The target is a halobacterial output domain-containing protein from Haloarcula, or possibly one domain of it. Its binding site is largely helical, with contributions from a strand and neighbouring loops. The binder is a nanobody, numbered sequentially like the target rather than by an antibody scheme.

Target sequence: MHIHSDESDEVDAERRYNRVLSAIYQQTSPMQRPGVTLETVCLTLVAHGSFERTGVKASLQAALDNDDAIAYKDEDGQLRFALLTDDSVDRLVAEYPEVADHDTIREYREDP

Starting nanobody: EVQLVESGGGLVQAGGSLRLSCVASGITNGLLGMAWYRQPPGNERDWVATIILRRINYADSVKGRFTVSRDNAKNTLYLQMNSLEPEDTATYYCWDGFRRIWGQGTLVTVSS

Computed backbone of the complex, before any changes:
Amino acid sequence: MHIHSDESDEVDAERRYNRVLSAIYQQTSPMQRPGVTLETVCLTLVAHGSFERTGVKASLQAALDNDDAIAYKDEDGQLRFALLTDDSVDRLVAEYPEVADHDTIREYREDP
Amino acid sequence: EVQLVESGGGLVQAGGSLRLSCVASGITNGLLGMAWYRQPPGNERDWVATIILRRINYADSVKGRFTVSRDNAKNTLYLQMNSLEPEDTATYYCWDGFRRIWGQGTLVTVSS
């Protein structure tokens, strides 16, 4: 990632975006369902961090729009956000068959 | 606790090639947000390349000559450096942007 220093808000948004991806990555258990809830991300970045909930949500939405992450509902109906990696896609398809039909998952599996 | 150890640096003549490795120790869930930086003697640390999830970006000065790759099974990040020039002389560092940790660096010297 190129570093540019022209605008403090752009630097903060880029840093927040990377921190959101990092939070999903670090808080995802390898032995349980892939991904984390919005509350888990906010606990790390809002409650114990320096970001605001609205910014965290915006960065999370941007990650979905960029296909860096995917949203799905777990067996309890909770919305979770997983990074698009070989591991998370394999686990999602194995545990949540309806996720395999999601356009983002199909595209990932065709061009991993 | 994760630690990064670079290797593969050395003395090489201009026009030559070198492959750097960055091995992560400890328990990781993949090396998903990584970068290479370099610090020429007496100068500041410069960005070289970034690999975040599936996206790879290079500094203009190395585009077409350097290639980043990752082997998550071996917890290793690679930098293949071809067509080396004396201006590539630097200590090369890997950076884990998700964990915010640096490696110790490996020195590359390119002679005329």

Initially, the nanobody's CDR1 and CDR3 loops meet around target Tyr25, while CDR2 reaches target Asp68, Tyr108 and Asp111. However plausible, all structures and binding effects described here are predictions, not measurements.

## Variant 1: positions 50, 53 and 100

The nanobody receives asparagine in place of Thr50, phenylalanine in place of Leu53 and glutamine in place of Arg100. Thr50 has no stable contact, Leu53 rests against target Asp68, and Arg100 grazes target Arg19. The combination is predicted to impair binding. No reliable bound structure emerges, and no single swap can be blamed.

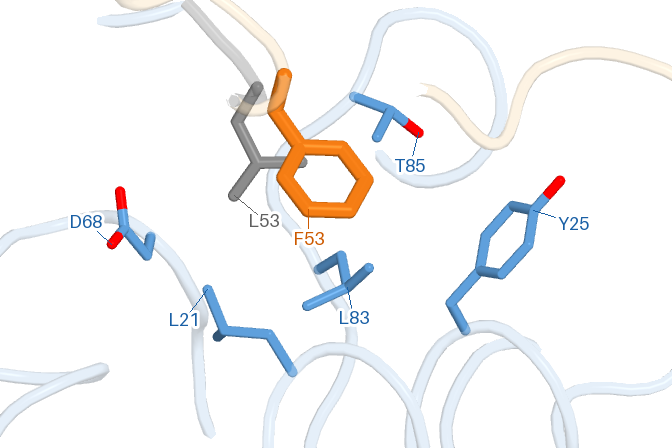
Phenylalanine (orange) in place of Leu53 (gray), overlaid on the earlier pose, with target residues including Asp68 in blue. The close-ups each come from a single predicted structure, whose polar contacts are dashed; the text goes by what most predictions agree on, which may be fewer bonds.

## Variant 2: position 30

Isoleucine goes in place of Gly30, whose backbone hydrogen-bonds to target Tyr25. This is predicted to impair binding. The complex is uncertain, but a branched side chain may restrict a loop shape that glycine allows.

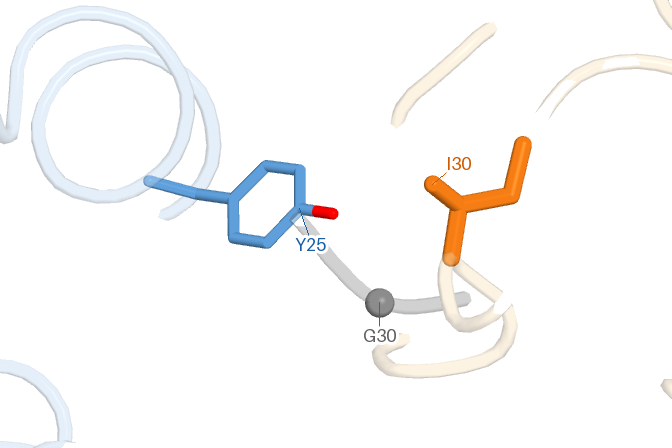
Isoleucine in place of Gly30, beside target Tyr25.

## Variant 3: positions 98 and 99

CDR3 takes leucine in place of Phe98 and lysine in place of Arg99. Phe98 lies against target Leu21, Ser22 and Tyr25, with backbone hydrogen bonds to Ser22 and Gln26; Arg99 touches and hydrogen-bonds to Tyr25. Together, the swaps are predicted to impair binding. Without a dependable model, the cause remains open.

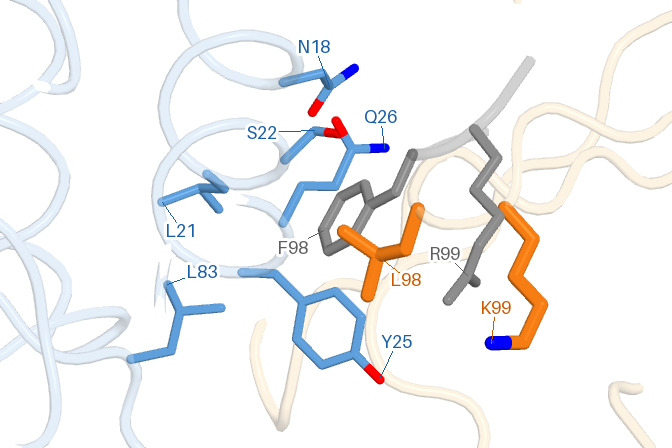
Leucine and lysine in place of Phe98 and Arg99, near target Leu21 and Tyr25.

## Variant 4: position 98

Glutamine in place of Phe98 changes the same contact with target Leu21, Ser22 and Tyr25. It is predicted to impair binding. No clear pose results; a polar amide probably suits this largely hydrophobic patch poorly.

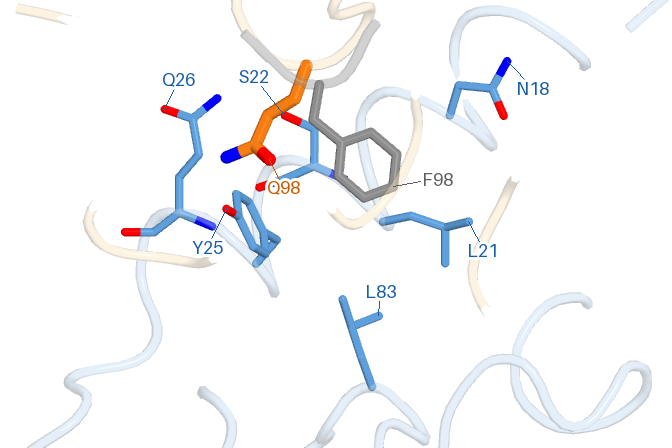
Glutamine in place of Phe98, overlaid on the earlier pose near target Leu21 and Tyr25.

## Variant 5: position 55

Leucine stands in place of Arg55, which forms a salt bridge with target Asp68. Impaired binding is predicted. The new contacts are uncertain, but leucine cannot pair with a carboxylate, a likely cost.

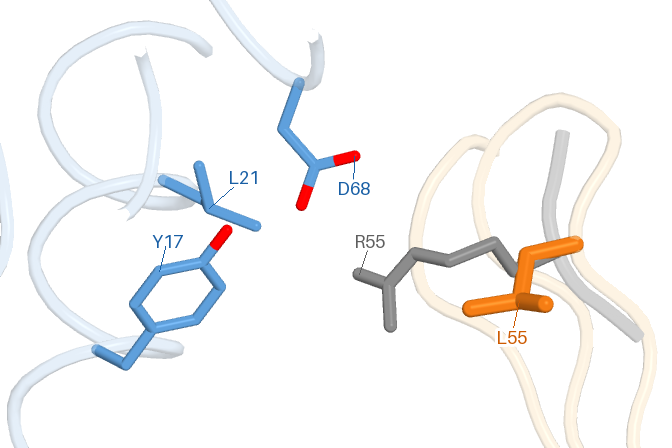
Leucine in place of Arg55, overlaid on the earlier pose near target Asp68.

## Variant 6: positions 29 and 32

CDR1 receives methionine in place of Asn29 and threonine in place of Leu32. Both original residues contact target Tyr25, and Leu32 also reaches target Thr85. The pair is predicted to impair binding. The nanobody cannot be placed reliably, though the shorter threonine may cover less of the tyrosine ring.

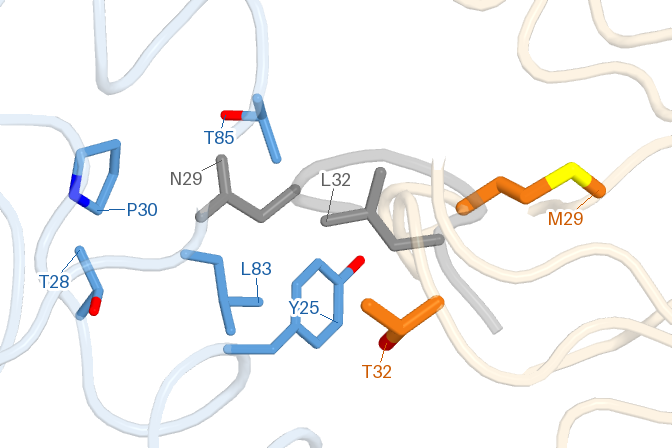
Methionine and threonine in place of Asn29 and Leu32, overlaid on the earlier pose near target Tyr25 and Thr85.

## Variant 7: positions 32 and 59

Arginine in place of Leu32, which touches target Tyr25 and Thr85, accompanies valine in place of Ala59, which has no lasting contact. These swaps are predicted to impair binding. No trustworthy pose emerges; burying a charge at position 32 could be costly, but valine's effect is not isolated.

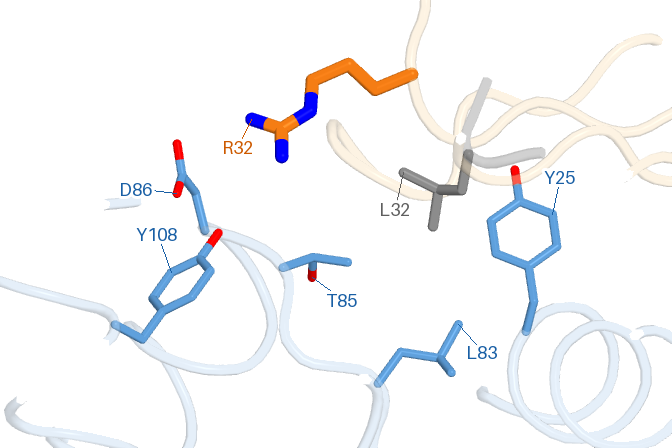
Arginine in place of Leu32, near target Tyr25 and Thr85.

## Variant 8: positions 31 and 54

Isoleucine appears in place of both Leu31 and Arg54. Leu31 makes no consistent contact, whereas Arg54 leans on target Tyr108 and holds target Asp111 through a salt bridge and a hydrogen bond to its backbone. The variant is predicted to impair binding severely. Its geometry is unresolved, but losing arginine's interactions seems the likelier cause.

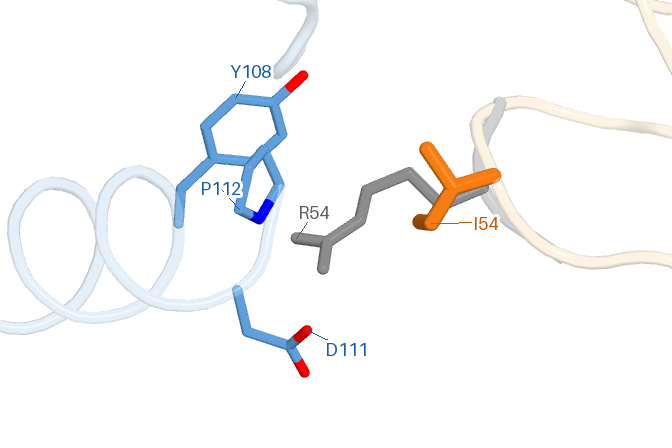
Isoleucine in place of Arg54, overlaid on the earlier pose near target Tyr108 and Asp111.

## Variant 9: positions 57 and 97

The starting nanobody, still the best design so far, receives lysine in place of Asn57 and leucine in place of Gly97. Neither original residue contacts the target steadily. The swaps are predicted to improve binding and are carried forward. Leu97 meets target Asn18, Lys57 brushes target Glu14, and Arg55 now also packs against target Asp68. Added surface contact and complementary charge may both contribute.

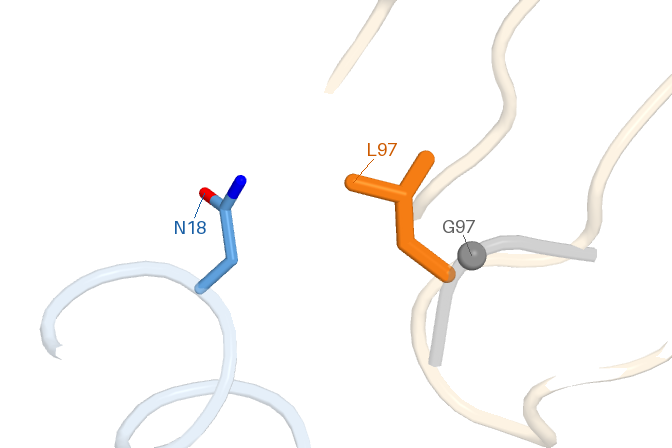
Leucine in place of Gly97, beside target Asn18.

## Variant 10: position 98

Leucine in place of Phe98 now comes alone, replacing the ring against target Leu21, Ser22 and Tyr25. It is predicted to improve binding and is kept. Leu98 retains packing with Leu21 and Tyr25 and both backbone hydrogen bonds. Binder Ile52 gains contact with Leu21, while binder Asn29 loses Tyr25, suggesting that the smaller residue lets the loops resettle. The contrast with variant 3 may reflect the different background or that variant's lysine.

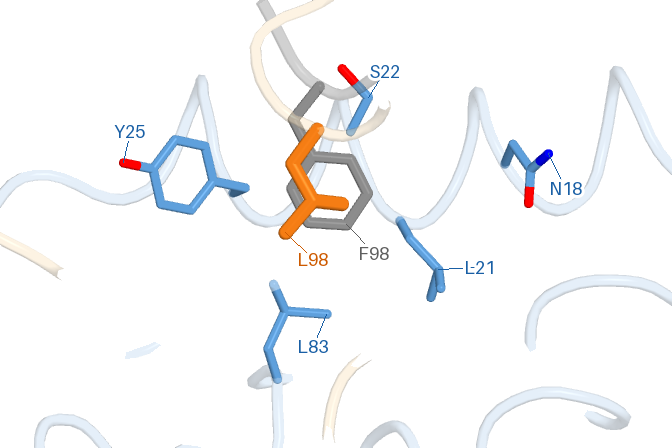
Leucine in place of Phe98, near target Leu21, Ser22 and Tyr25.

## Variant 11: position 55

Proline goes in place of Arg55, which now touches target Asn66 while pairing with Asp68. A large impairment of binding is predicted, with no reliable pose. Like leucine, proline removes the charge, and it may also distort CDR2.

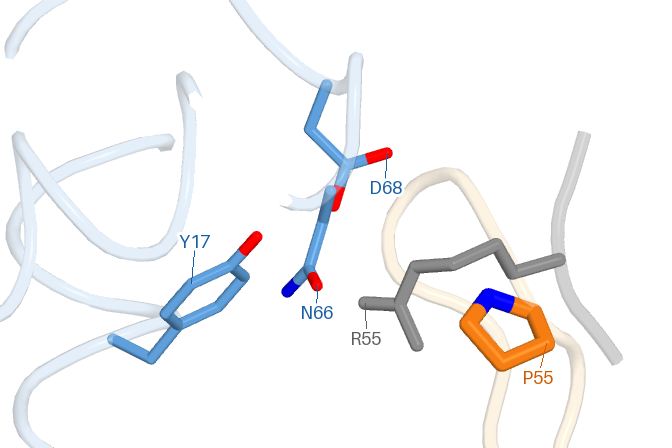
Proline in place of Arg55, near target Asn66 and Asp68.

## Variant 12: positions 52 and 100

Leucine stands in place of both Ile52, which contacts target Leu21, and Arg100, which presses against the similarly charged target Arg19. Predicted to improve binding, this becomes the best design so far. Leu52 preserves the Leu21 contact, while Leu100 only skims target Arg19, Ser22 and Gln26. Relief of charge repulsion is plausible, although either swap could contribute.

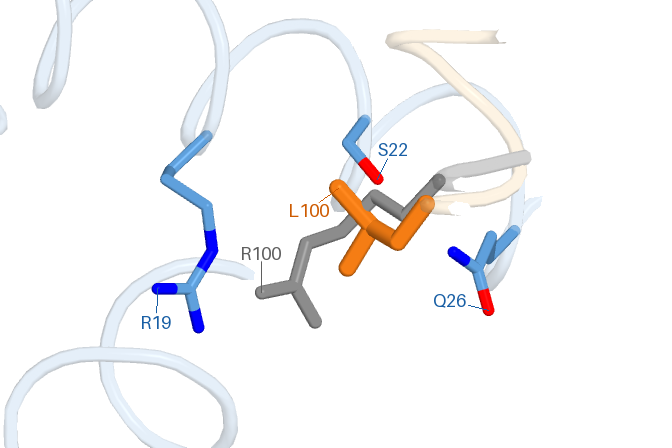
Leucine in place of Arg100, near target Arg19, Ser22 and Gln26.

## Variant 13: position 28

Glycine goes in place of Thr28, which has no persistent target contact. Predicted binding is essentially unchanged, and the swap is not adopted. Glycine also makes no stable contact, which probably explains the indifference.

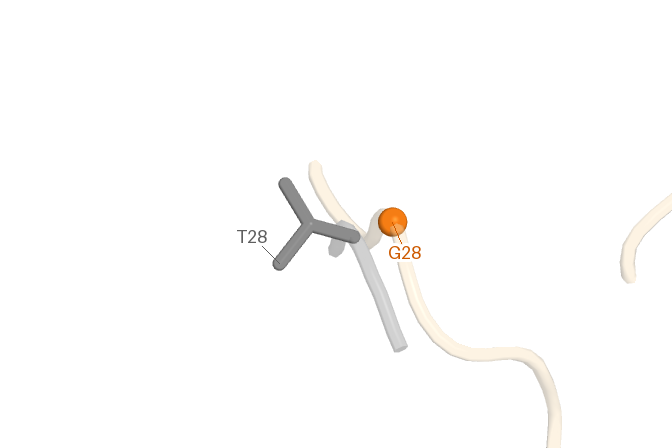
Glycine in place of Thr28, with no target residue close enough to show.

## Variant 14: positions 28, 30 and 99

Glycine in place of Thr28 joins asparagine in place of Gly30 and lysine in place of Arg99. Of the three old residues, only Arg99 now engages the target steadily, through packing and a hydrogen bond with Tyr25. The set is predicted to improve binding and is retained. Asn30 hydrogen-bonds to Tyr25, Lys99 lies against it, and Gly28 grazes it. Moving the hydrogen bond from CDR3 to CDR1 may help, perhaps eased by glycine's flexibility.

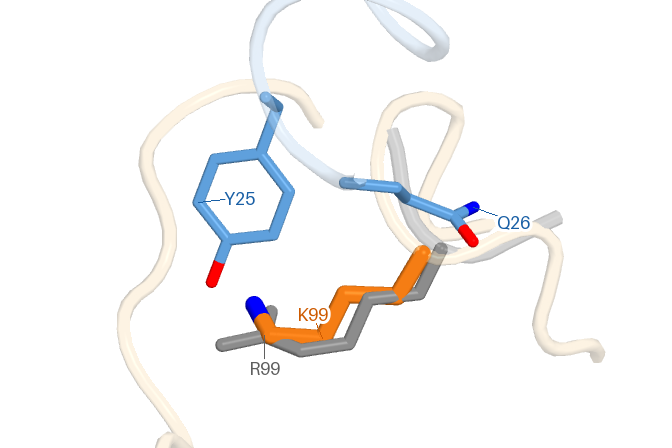
Lysine in place of Arg99, near target Tyr25 and Gln26.

## Variant 15: positions 28, 53 and 99

This variant has asparagine in place of Gly28, phenylalanine in place of Leu53 and arginine in place of Lys99. Gly28 brushes target Tyr25, Lys99 rests on it, and Leu53 meets target Asp68. The changes are predicted to impair binding greatly. All three contacts persist and Arg99 adds a hydrogen bond to Tyr25, so the contacts do not explain the loss.

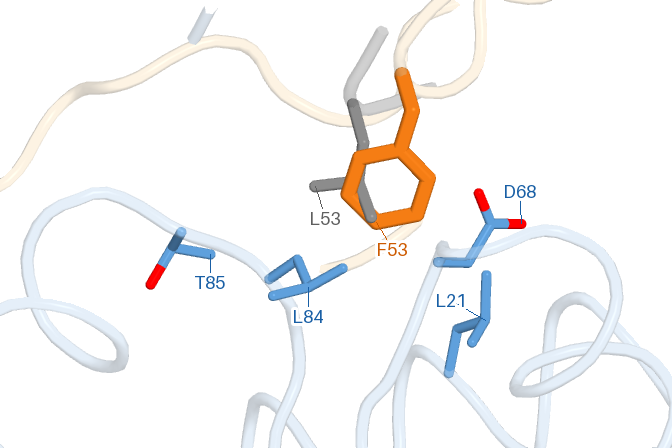
Phenylalanine in place of Leu53, near target Leu21, Asp68 and Thr85.

## Variant 16: positions 54 and 98

Lysine in place of Arg54 is paired with glutamine in place of Leu98. Arg54 lies against target Tyr108 and hydrogen-bonds to the backbones of Tyr108 and Asp111; Leu98 covers target Leu21 and Tyr25. Binding is predicted to be strongly impaired. No dependable structure results, but lysine may not reproduce arginine's hydrogen bonds, and glutamine may again suit the hydrophobic patch poorly.

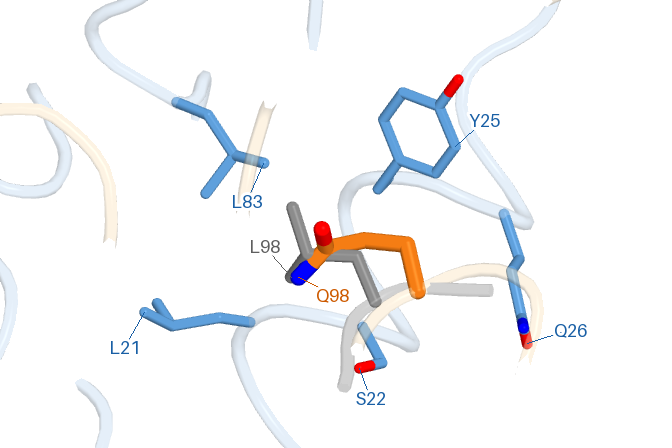
Glutamine in place of Leu98, near target Leu21 and Tyr25.

## Variant 17: positions 98 and 100

CDR3 receives phenylalanine in place of Leu98, which covers target Leu21 and Tyr25, and tyrosine in place of Leu100, which skims target Arg19, Ser22 and Gln26. The pair is predicted to impair binding sharply. Phe98 adds packing with Ser22 but loses the backbone hydrogen bond to Gln26, and Tyr100 settles against Arg19. Target Tyr25 gains packing from binder Asn30 and loses it from Lys99. Two bulky rings may displace CDR3.

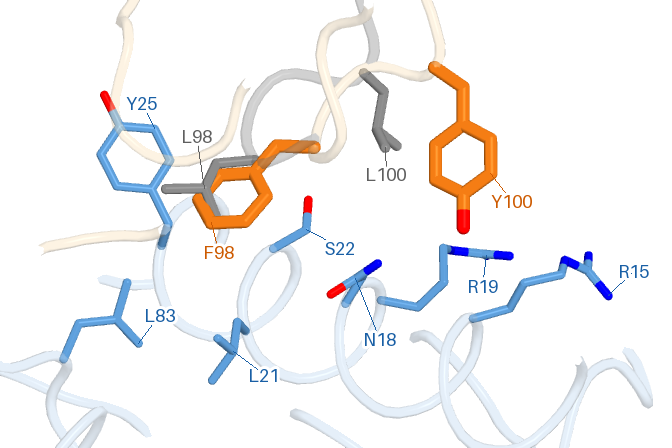
Phenylalanine and tyrosine in place of Leu98 and Leu100, near target Arg19, Ser22 and Tyr25.

## The resulting interface

Variant 14, which includes the swaps of variants 9, 10 and 12, is the best overall. It is predicted to bind far better than the starting nanobody, through a confidently modelled interface.

Final nanobody: EVQLVESGGGLVQAGGSLRLSCVASGIGNNLLGMAWYRQPPGNERDWVATILLRRIKYADSVKGRFTVSRDNAKNTLYLQMNSLEPEDTATYYCWDLLKLIWGQGTLVTVSS

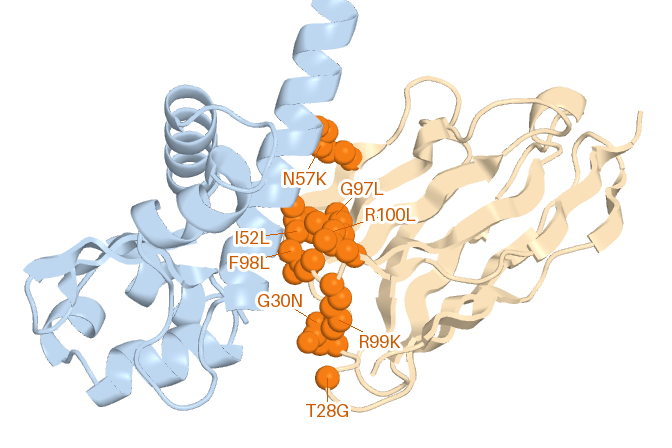
The final complex, with the target pale blue, the binder pale orange and side chains that differ from the start as orange spheres.

The predictions favor a binder that surrounds target Tyr25 and covers Leu21. Leucines at binder positions 32, 52 and 98 supply hydrophobic packing, while Asn30 hydrogen-bonds to the tyrosine and Lys99 lies against it. The backbone at position 98 bonds to target Ser22 and Gln26, and Leu97 extends the contact to target Asn18. In CDR2, they favor Arg54 for target Tyr108 and Asp111, Leu53 and Arg55 for target Asp68, and Lys57, which in the final model forms a salt bridge with target Glu14.

Several of these preferences rest on combined swaps and may depend on their neighbours. With that caution, the predictions argue against removing either CDR2 arginine, placing polar side chains at 32 or 98, isoleucine at 30 or phenylalanine at 53, pairing aromatic rings at 98 and 100, or leaving a positive charge beside target Arg19.